User: The target is a transcriptional regulator.

Target sequence: MPSTELPQQLTARRIDRPVPLRERVYQAMQELIISRQLAPGQHLVESELAEMLGVSRQPIREALQLLNSEGWVDLRPGYGAFVHAPTEAEVDQLLVVRAALESESARLAALHAEPEGVAALRKICQQGETAVEADDIDAMVAANAELHRRVTELSGNQVLLDFVAQVDRRVRWYYTPIARHRGSQSWQEHARLIDAIENKDAELAARIMREHTERTRQSYLEQREDNPEPEVRPAQVRSRRRRSAPRV

Starting nanobody: QVQLVETGGGLVQPGGSLRLSCAASGFISSYGPIGWARQVPGKGLEWVSYIIGSTNFFYQDSVKGRFTISRDNAKSTVYLQMNSLKPEDTAVYYCATLNPGGSLTLDGFSWGQGTQVTVSS

Predicted structure:
């Protein structure tokens, strides 16, 4: 019987499930926050988010609850939802943890990396340098994140990779406003890191990574002094708005 | 500071296809929302489709399955592939992107000049 149950069973088990709408809304909103399209302190109005994303308000509410539980959004009774504005202390505390985790990633990568892994790091480093030459901030941020992730992969420590992944979105959030300022210096530091890894110099690799993350913290503080975070405003009575044709 | 320029509009028969392009100059985030709205004759402006990040695609119900949005970040360009076009798709199509920190209403977006799409037998 060619209509046997086995091929049909196997086919049904391989059908991909669509990502739930709440998860898609959550991911979209998180990306807007990390990329600074939704600025720290910005008021998030449910009806405007729903209209922009083409969804009802319920998945928006659900996404806001999850974002709040993870520290991306502040829910203020009587005032609504706001993009979290990280304090200097929060950034410093996270970067201290990042330094510890990624210094160990670099140490272990130097002990375990093979020539193929080193070549992959150099390719990413070239991509980052190209992004700097093109003044492509998003490509700079993406290449930086990929380099740090690959260093941790080369450590051979899956637990460390899981922890680094948890802090990575916050690091991207902090790095976006300073990527241009760090520029070629950051990629020179990455090149020296790769040399230490290739040479199996675990202590040097760890030290280079530690100093690299400290320079990133310093750049963030300098950027913050030059461009203070926007102030958060309380919720206001909103007027109705009519759509109009763009005039630009 | 972003400037957006649409191309690819024109006259097409029902069932036909067009590909709109939106070229951006100035800084445009590869993570922020960029996409398309349209002004249908006799109706207001409505969102058609947009991308947030690399993997979050949103489509108006009336175009789902027929239109496909994509972006090429290296070229700072966003595309709208429009297949199985209907007379109801006749509109001026505008490219738009959210200004960083901008309002989520229409005023918070940067807009192109628009390109006319006419679907007529």
């Amino acid at each position: 019987m060619p209509s046997t149950e086995l091929p049909q069973q196997l086919t049904a088990r391989r059908i991909d499930r669509p990502v739930p709408l709440r998860e898609r809304v959550y991911q979209a909103m998180q990306e807007l926050i990390i990329s600074r399209q939704l600025a720290p302190g910005q008021h998030l109005v449910e009806s405007e988010l729903a209209e922009m994303l083409g969804v009802s308000r319920q998945p928006i509410r659900e996404a806001l609850q999850l974002l709040n539980s993870e520290g991306w959004v502040d829910l203020r009774p009587g005032y609504g939802a706001f993009v979290h504005a990280p304090t200097e202390a929060e950034v410093d505390q996270l970067l201290v943890v990042r330094a510890a985790l990624e210094s160990e990633s670099a140490r272990l990568a130097a002990l375990h990396a093979e020539p193929e892994g080193v070549a992959a790091l150099r390719k990413i480093c070239q991509q980052g340098e190209t992004a700097v030459e093109a003044d492509d901030i998003d490509a700079m941020v993406a290449a930086n994140a990929e380099l740090h992730r690959r260093v941790t992969e080369l450590s051979g420590n899956q637990v460390l990779l899981d922890f680094v992944a948890q802090v990575d979105r916050r690091v991207r959030w902090y790095y976006t406003p300073i990527a241009r300022h760090r520029g070629s210096q950051s990629w020179q530091e990455h090149a020296r890191l790769i040399d230490a890894i290739e040479n199996k110099d675990a202590e040097l690799a760890a030290r280079i990574m530690r100093e690299h993350t400290e320079r990133t913290r310093q750049s963030y503080l300098e950027q913050r002094e030059d461009n203070p975070e926007p102030e958060v405003r309380p919720a206001q009575v909103r007027s109705r708005r009519r759509r109009s044709a763009p005039r630009v | 500071q972003v400037q957006l320029v649409e191309t690819g509009g024109g006259l097409v028969q029902p069932g036909g296809s067009l590909r709109l392009s939106c070229a951006a100059s100035g800084f445009i985030s590869s993570y922020g929302p960029i996409g398309w709205a349209r002004q249908v004759p006799g109706k207001g402006l409505e969102w058609v489709s947009y991308i947030i990040g690399s993997t979050n695609f949103f489509y108006q119900d009336s175009v789902k399955g027929r239109f496909t949005i994509s972006r090429d970040n290296a070229k700072s360009t966003v595309y709208l592939q429009m297949n199985s076009l209907k007379p109801e798709d006749t509109a001026v199509y505008y490219c738009a992107t959210l200004n960083p920190g901008g309002s989520l209403t229409l005023d918070g977006f940067s807009w192109g000049q628009g390109t006319q799409v006419t679907v007529s037998s």

Model: Every structure and binding outcome here is computed, not measured.

User: What happens with the binder substitutions I52->P, G101->R and T105->A?

Model: I52 in CDR2 rests on target A28 and L32. In CDR3, G101 shares a backbone-to-backbone hydrogen bond with target Q37, and T105 meets target E48. Predicted affinity decreases sharply, so the starting design remains the reference. No reliable pose emerges. Proline may distort CDR2, or arginine may crowd the backbone pairing, but their effects cannot be separated.

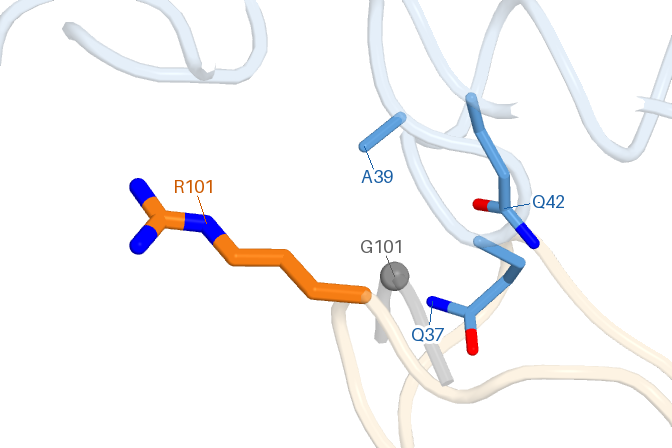
G101->R is overlaid on the earlier pose, with the old side chain gray, the new one orange, and target Q37, A39 and Q42 blue. Throughout, dashed lines are the polar contacts of just the one model drawn; the text follows the consensus of the predictions, so the two can differ.

User: What about L106->F?

Model: L106 in CDR3 has no consistent partner on the target. Predicted affinity increases, making this the reference. F106 lies against target A245 and the pose shifts: binder W47 gains target E51 and M52, and binder F58 gains target V25. Binder Y31 leaves target S35, and binder Y50 loses hydrogen bonds to the backbone of target M52 and L53. The added packing probably outweighs those losses.

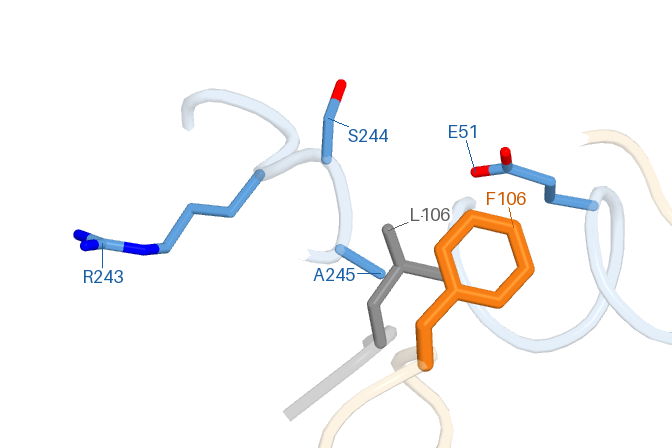
L106->F is shown with target E51, R243, S244 and A245.

User: How do S30->Y and Y31->V fare in CDR1?

Model: S30 hydrogen-bonds to target D136, Y31 sits against target D138 and A142, and both backbones bond to D138. Predicted affinity is essentially unchanged, and the reference stays. Both backbone bonds survive, while V31 contacts target E31, S35 and D138. Target Q37 gains a bond to the backbone of binder L98 but loses contact with binder P33. The backbone may matter more than the side chains at these two CDR1 positions.

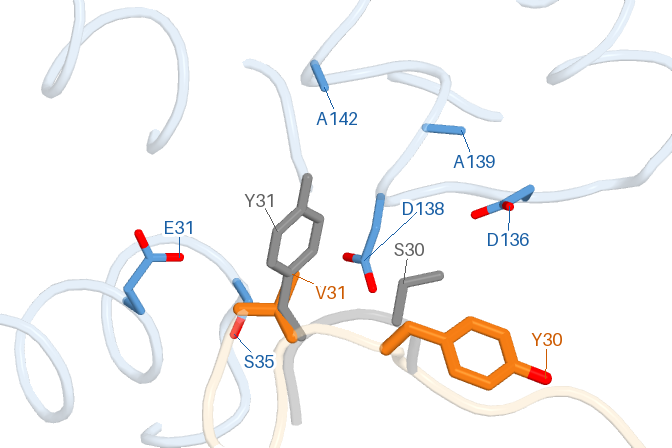
S30->Y and Y31->V appear with target E31, S35, D136, D138 and A142.

User: And G101->T with L104->F?

Model: G101 pairs with the backbone of target Q37, while L104 nestles among target L38, L49 and M52. There is a large decrease in predicted affinity, and neither substitution is kept. The binder cannot be placed with confidence. Either a branched residue replacing glycine or a ring replacing leucine could disturb the fit of CDR3.

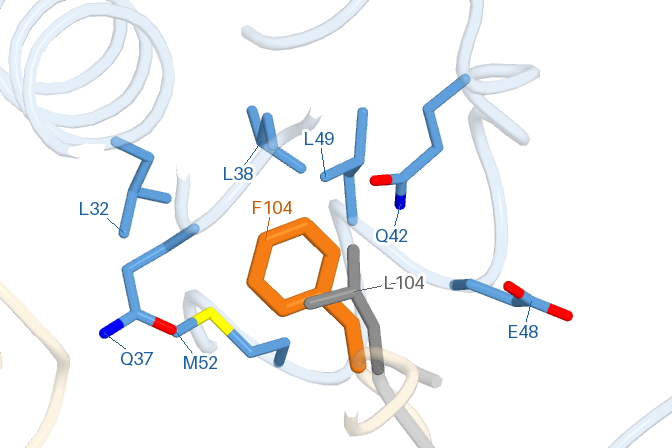
L104->F is shown among target L32, L38, E48, L49 and M52.

User: What does L104->Y do alone?

Model: L104 occupies that same hydrophobic patch of target L38, L49 and M52. Predicted affinity decreases steeply, so leucine stays. There is no dependable pose to inspect, but tyrosine is plausibly too bulky or too polar for the site.

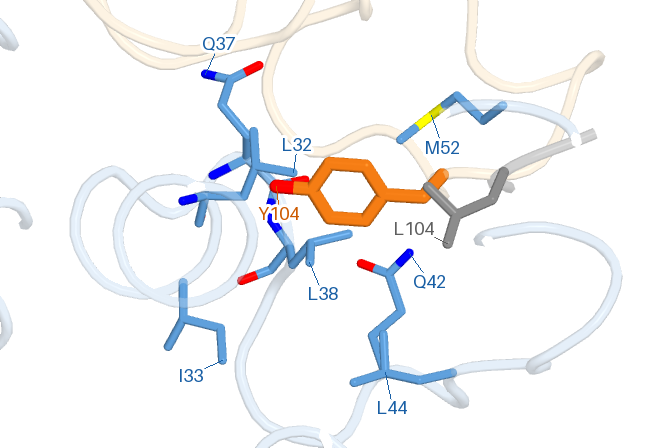
L104->Y is laid onto the earlier pose near target L32, I33, L38, L44 and M52.

User: What comes of G101->H plus D107->Y?

Model: G101 makes its backbone bond to target Q37, and D107, also in CDR3, only grazes target P246. This step greatly decreases predicted affinity and leaves the reference in place. No trustworthy pose results. The recurring loss when G101 is replaced suggests a need for glycine's small size or flexibility, though D107->Y may contribute.

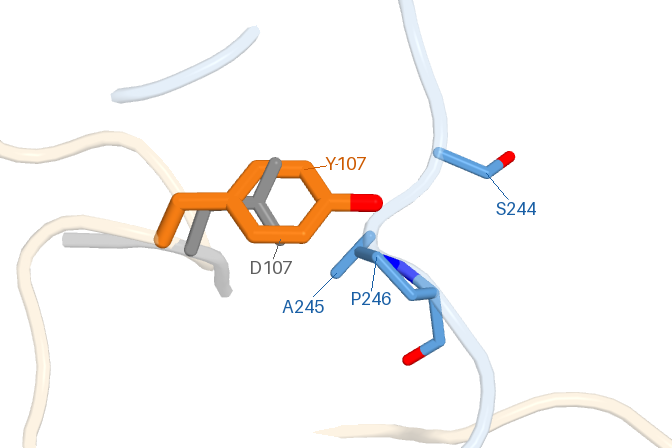
D107->Y is overlaid on the earlier pose beside target S244, A245 and P246.

User: How about F58->Y in CDR2?

Model: F58 lies against target R24, V25, A28 and L53. Predicted affinity decreases markedly, and phenylalanine is retained. The variant's placement is uncertain. Since only a hydroxyl is added, the likely cost is fitting a polar group into a snug, largely nonpolar site.

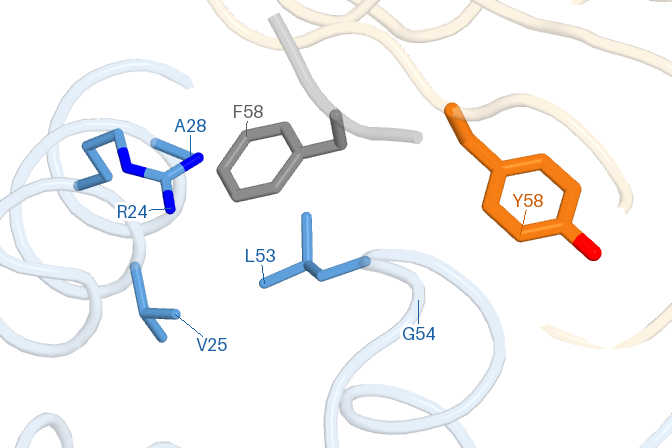
F58->Y is shown with target R24, V25, A28, L53 and G54.

User: What follows from G32->H and L98->P?

Model: G32 in CDR1 brushes target D138, and L98 in CDR3 lightly touches target Q37 and L38. The pair increases predicted affinity, and both enter the reference. H32 hydrogen-bonds to target D138, while P98 still skims Q37. Binder S29 gains packing on target D138, and the backbone of binder L104 bonds to target E48. Binder N56 trades contact with target A28 for a bond to the backbone of target R24. The new bonds or a stiffer CDR3 could explain the gain, but neither substitution is tested alone.

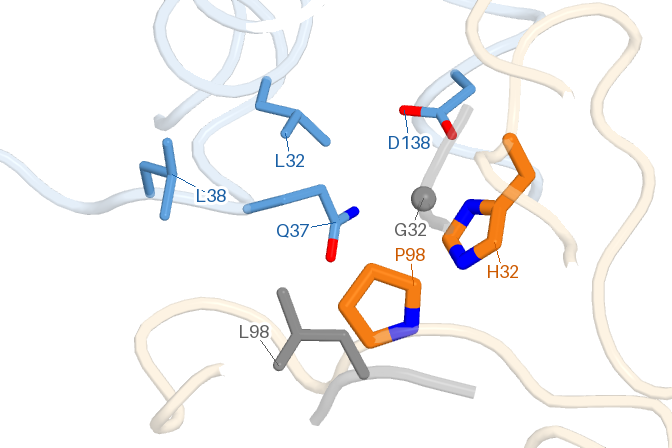
G32->H and L98->P appear with target L32, Q37, L38 and D138.

User: What about S54->D, N56->P and T105->S?

Model: In CDR2, S54 has no lasting target contact and N56 bonds to the backbone of target R24. T105 leans on target E48. Predicted affinity decreases heavily, so the reference holds. No convincing pose is found. Proline cannot donate asparagine's hydrogen bond and may bend the loop, although the other substitutions could also matter.

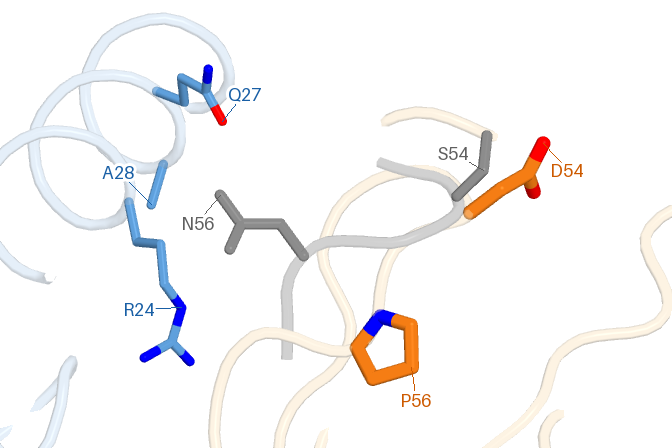
N56->P and S54->D are shown with target R24, Q27 and A28.

User: And S29->K, F58->Y and P98->L together?

Model: S29 in CDR1 touches and hydrogen-bonds to target D138, F58 covers target R24, V25, A28 and L53, and P98 just reaches target Q37. The decrease in predicted affinity is large, and nothing carries forward. K29 only brushes target D136 and D138, despite their opposite charge, and Y58 contacts just target L53 and G54. The L98 backbone bonds to target Q37, which binder P100 also meets, but binder L104 loses its bond to target E48. Tyrosine is the leading suspect, given its effect alone.

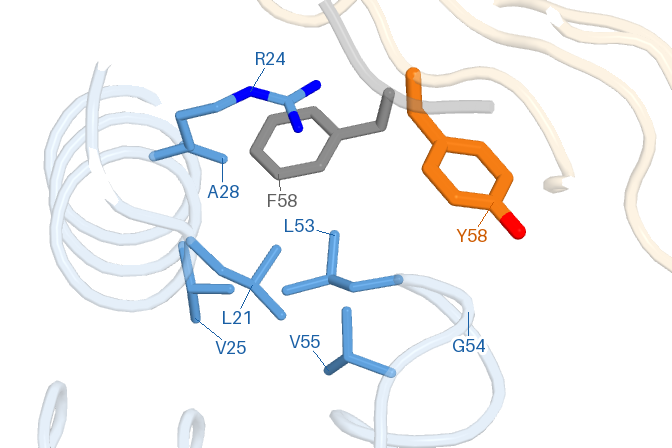
F58->Y appears with target L21, R24, V25, A28, L53 and G54.

User: What do I28->P and G101->I do?

Model: I28 in CDR1 makes no regular target contact, while G101 holds the backbone of target Q37. Predicted affinity decreases sharply, and the reference is kept. With no reliable pose, the cause is uncertain, but the result again fits a preference for glycine at binder position 101.

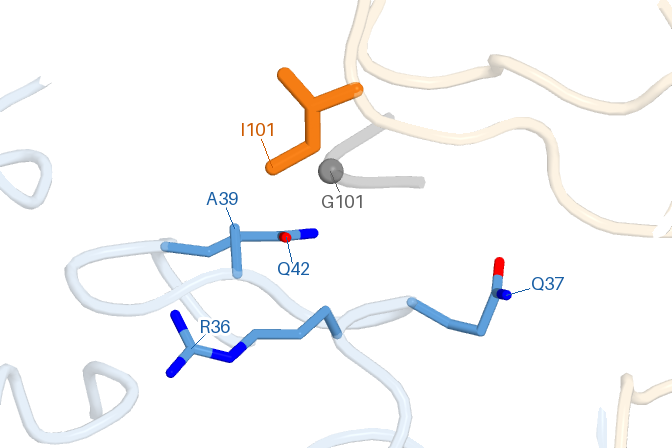
G101->I is laid onto the earlier pose near target R36, Q37, A39 and Q42.

User: How does the step with F27->V, F58->Y and G102->N turn out?

Model: F27 in CDR1 grazes target D136, F58 sits on target R24, V25, A28 and L53, and the backbone of G102 in CDR3 bonds to target Q42. Predicted affinity shows a large decrease, so none is adopted. The pose is unresolved, and F58->Y may be enough to account for the loss.

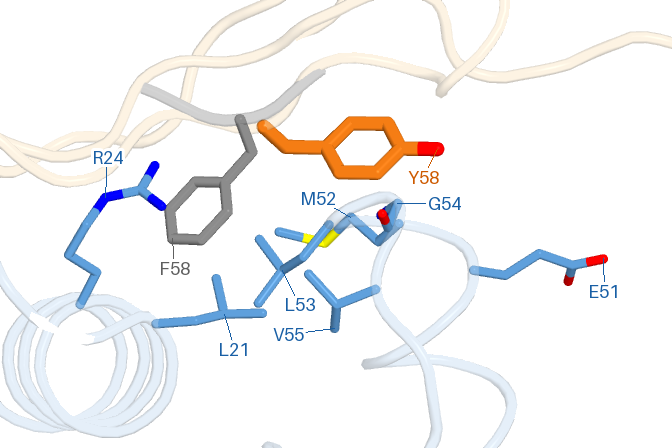
F58->Y is overlaid on the earlier pose with target L21, R24, M52, L53 and G54.

User: What about P33->A, Y50->F and T55->I?

Model: P33 in CDR1 contacts target L32 and Q37. In CDR2, Y50 rests on target M52 and T55 has no stable partner. Predicted affinity increases, and this becomes the reference. The A33 backbone bonds to target Q37, F50 keeps target M52, and I55 brushes target Q27. Binder T97 also bonds to Q37, while binder N56 exchanges its bond to target R24 for packing on Q27 and A28. Alanine offers a backbone NH that proline lacks, and phenylalanine suits a methionine neighbor, so either may help, but the gain belongs to the trio.

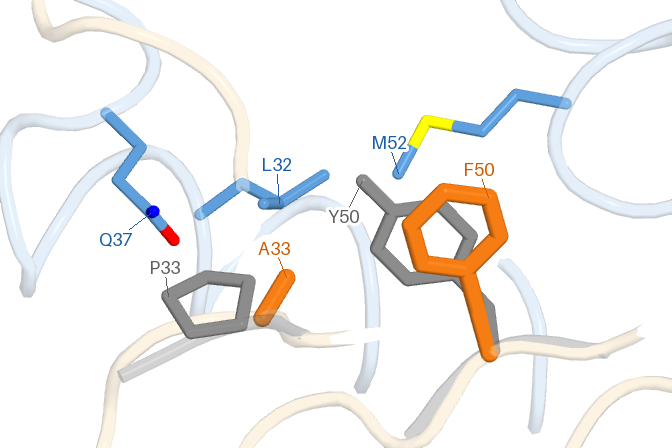
P33->A and Y50->F appear with target L32, Q37 and M52, with the old binder laid onto the new pose.

User: What does G102->N do by itself?

Model: G102 bonds through its backbone to target Q42. Predicted affinity holds about level, and the reference keeps glycine. N102 makes the same bond, which apparently does not require glycine. This suggests that the earlier loss involving G102->N comes from the accompanying substitutions.

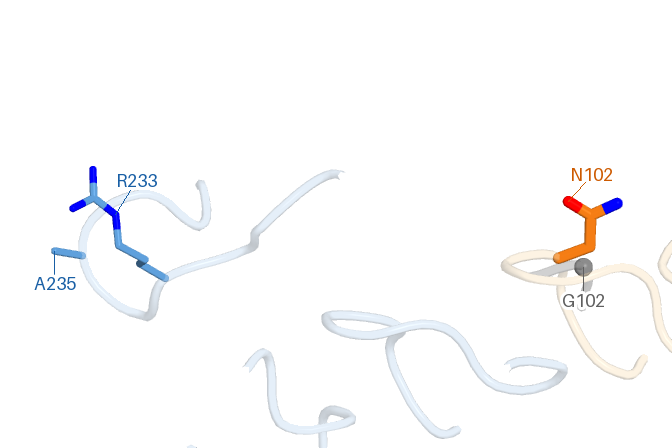
G102->N is shown with target R233 and A235.

User: And F57->V?

Model: F57 in CDR2 uses its backbone to bond to target R24. Predicted affinity barely moves, so the reference stands. V57 preserves that bond, suggesting the ring is dispensable. Binder N56 regains its bond to the backbone of target R24 while leaving Q27 and A28, and binder I52 loses target L32.

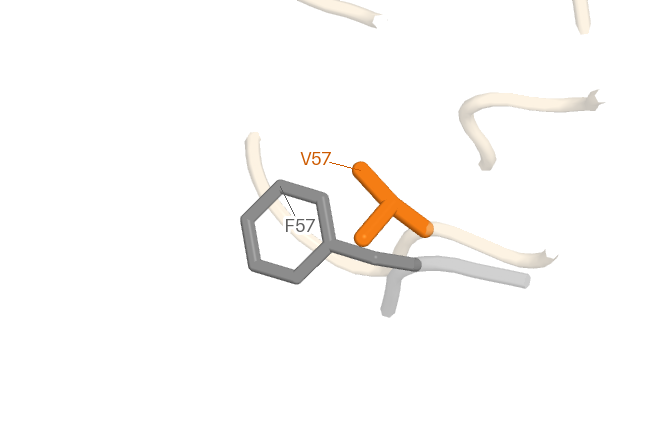
F57->V is shown with no target residue near enough to draw.

User: Which design is best overall, and what does this target want?

Model: The best carries G32->H, P33->A, Y50->F, T55->I, L98->P and L106->F. Its predicted affinity is far above that of the start, and its modelled interface is confident.

Final sequence: QVQLVETGGGLVQPGGSLRLSCAASGFISSYHAIGWARQVPGKGLEWVSFIIGSINFFYQDSVKGRFTISRDNAKSTVYLQMNSLKPEDTAVYYCATPNPGGSLTFDGFSWGQGTQVTVSS

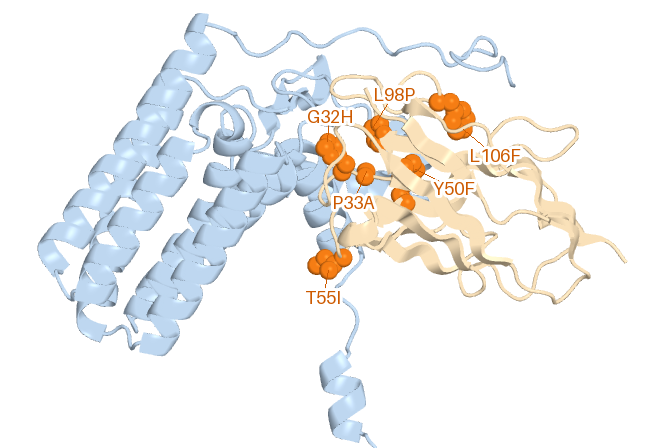
The whole final complex shows the target in pale blue, the binder in pale orange, and the changed side chains as orange spheres.

The predictions favor closely fitting hydrophobic side chains at two binder positions: phenylalanine at 58, against target R24, V25, A28 and L53, and leucine at 104, against target L38, L49 and M52. The aromatic rings of binder W47, F50 and F109 gather around target M52. Phenylalanine at binder position 106 is the only substitution that helps alone, perhaps by shifting the pose, since its own contact does not persist in the final interface.

They also favor hydrogen bonds to target Q37, made by binder T97 and the backbones of A33, P98 and G101. Binder positions 30, 57 and 102 bond through their backbones to target D138, R24 and Q42 respectively, and each tolerates the replacement tried.

The clearest thing to avoid is tyrosine at binder position 58 or 104. Keeping G101 also looks prudent, as every variant replacing it has far lower predicted affinity, though each carries other substitutions too.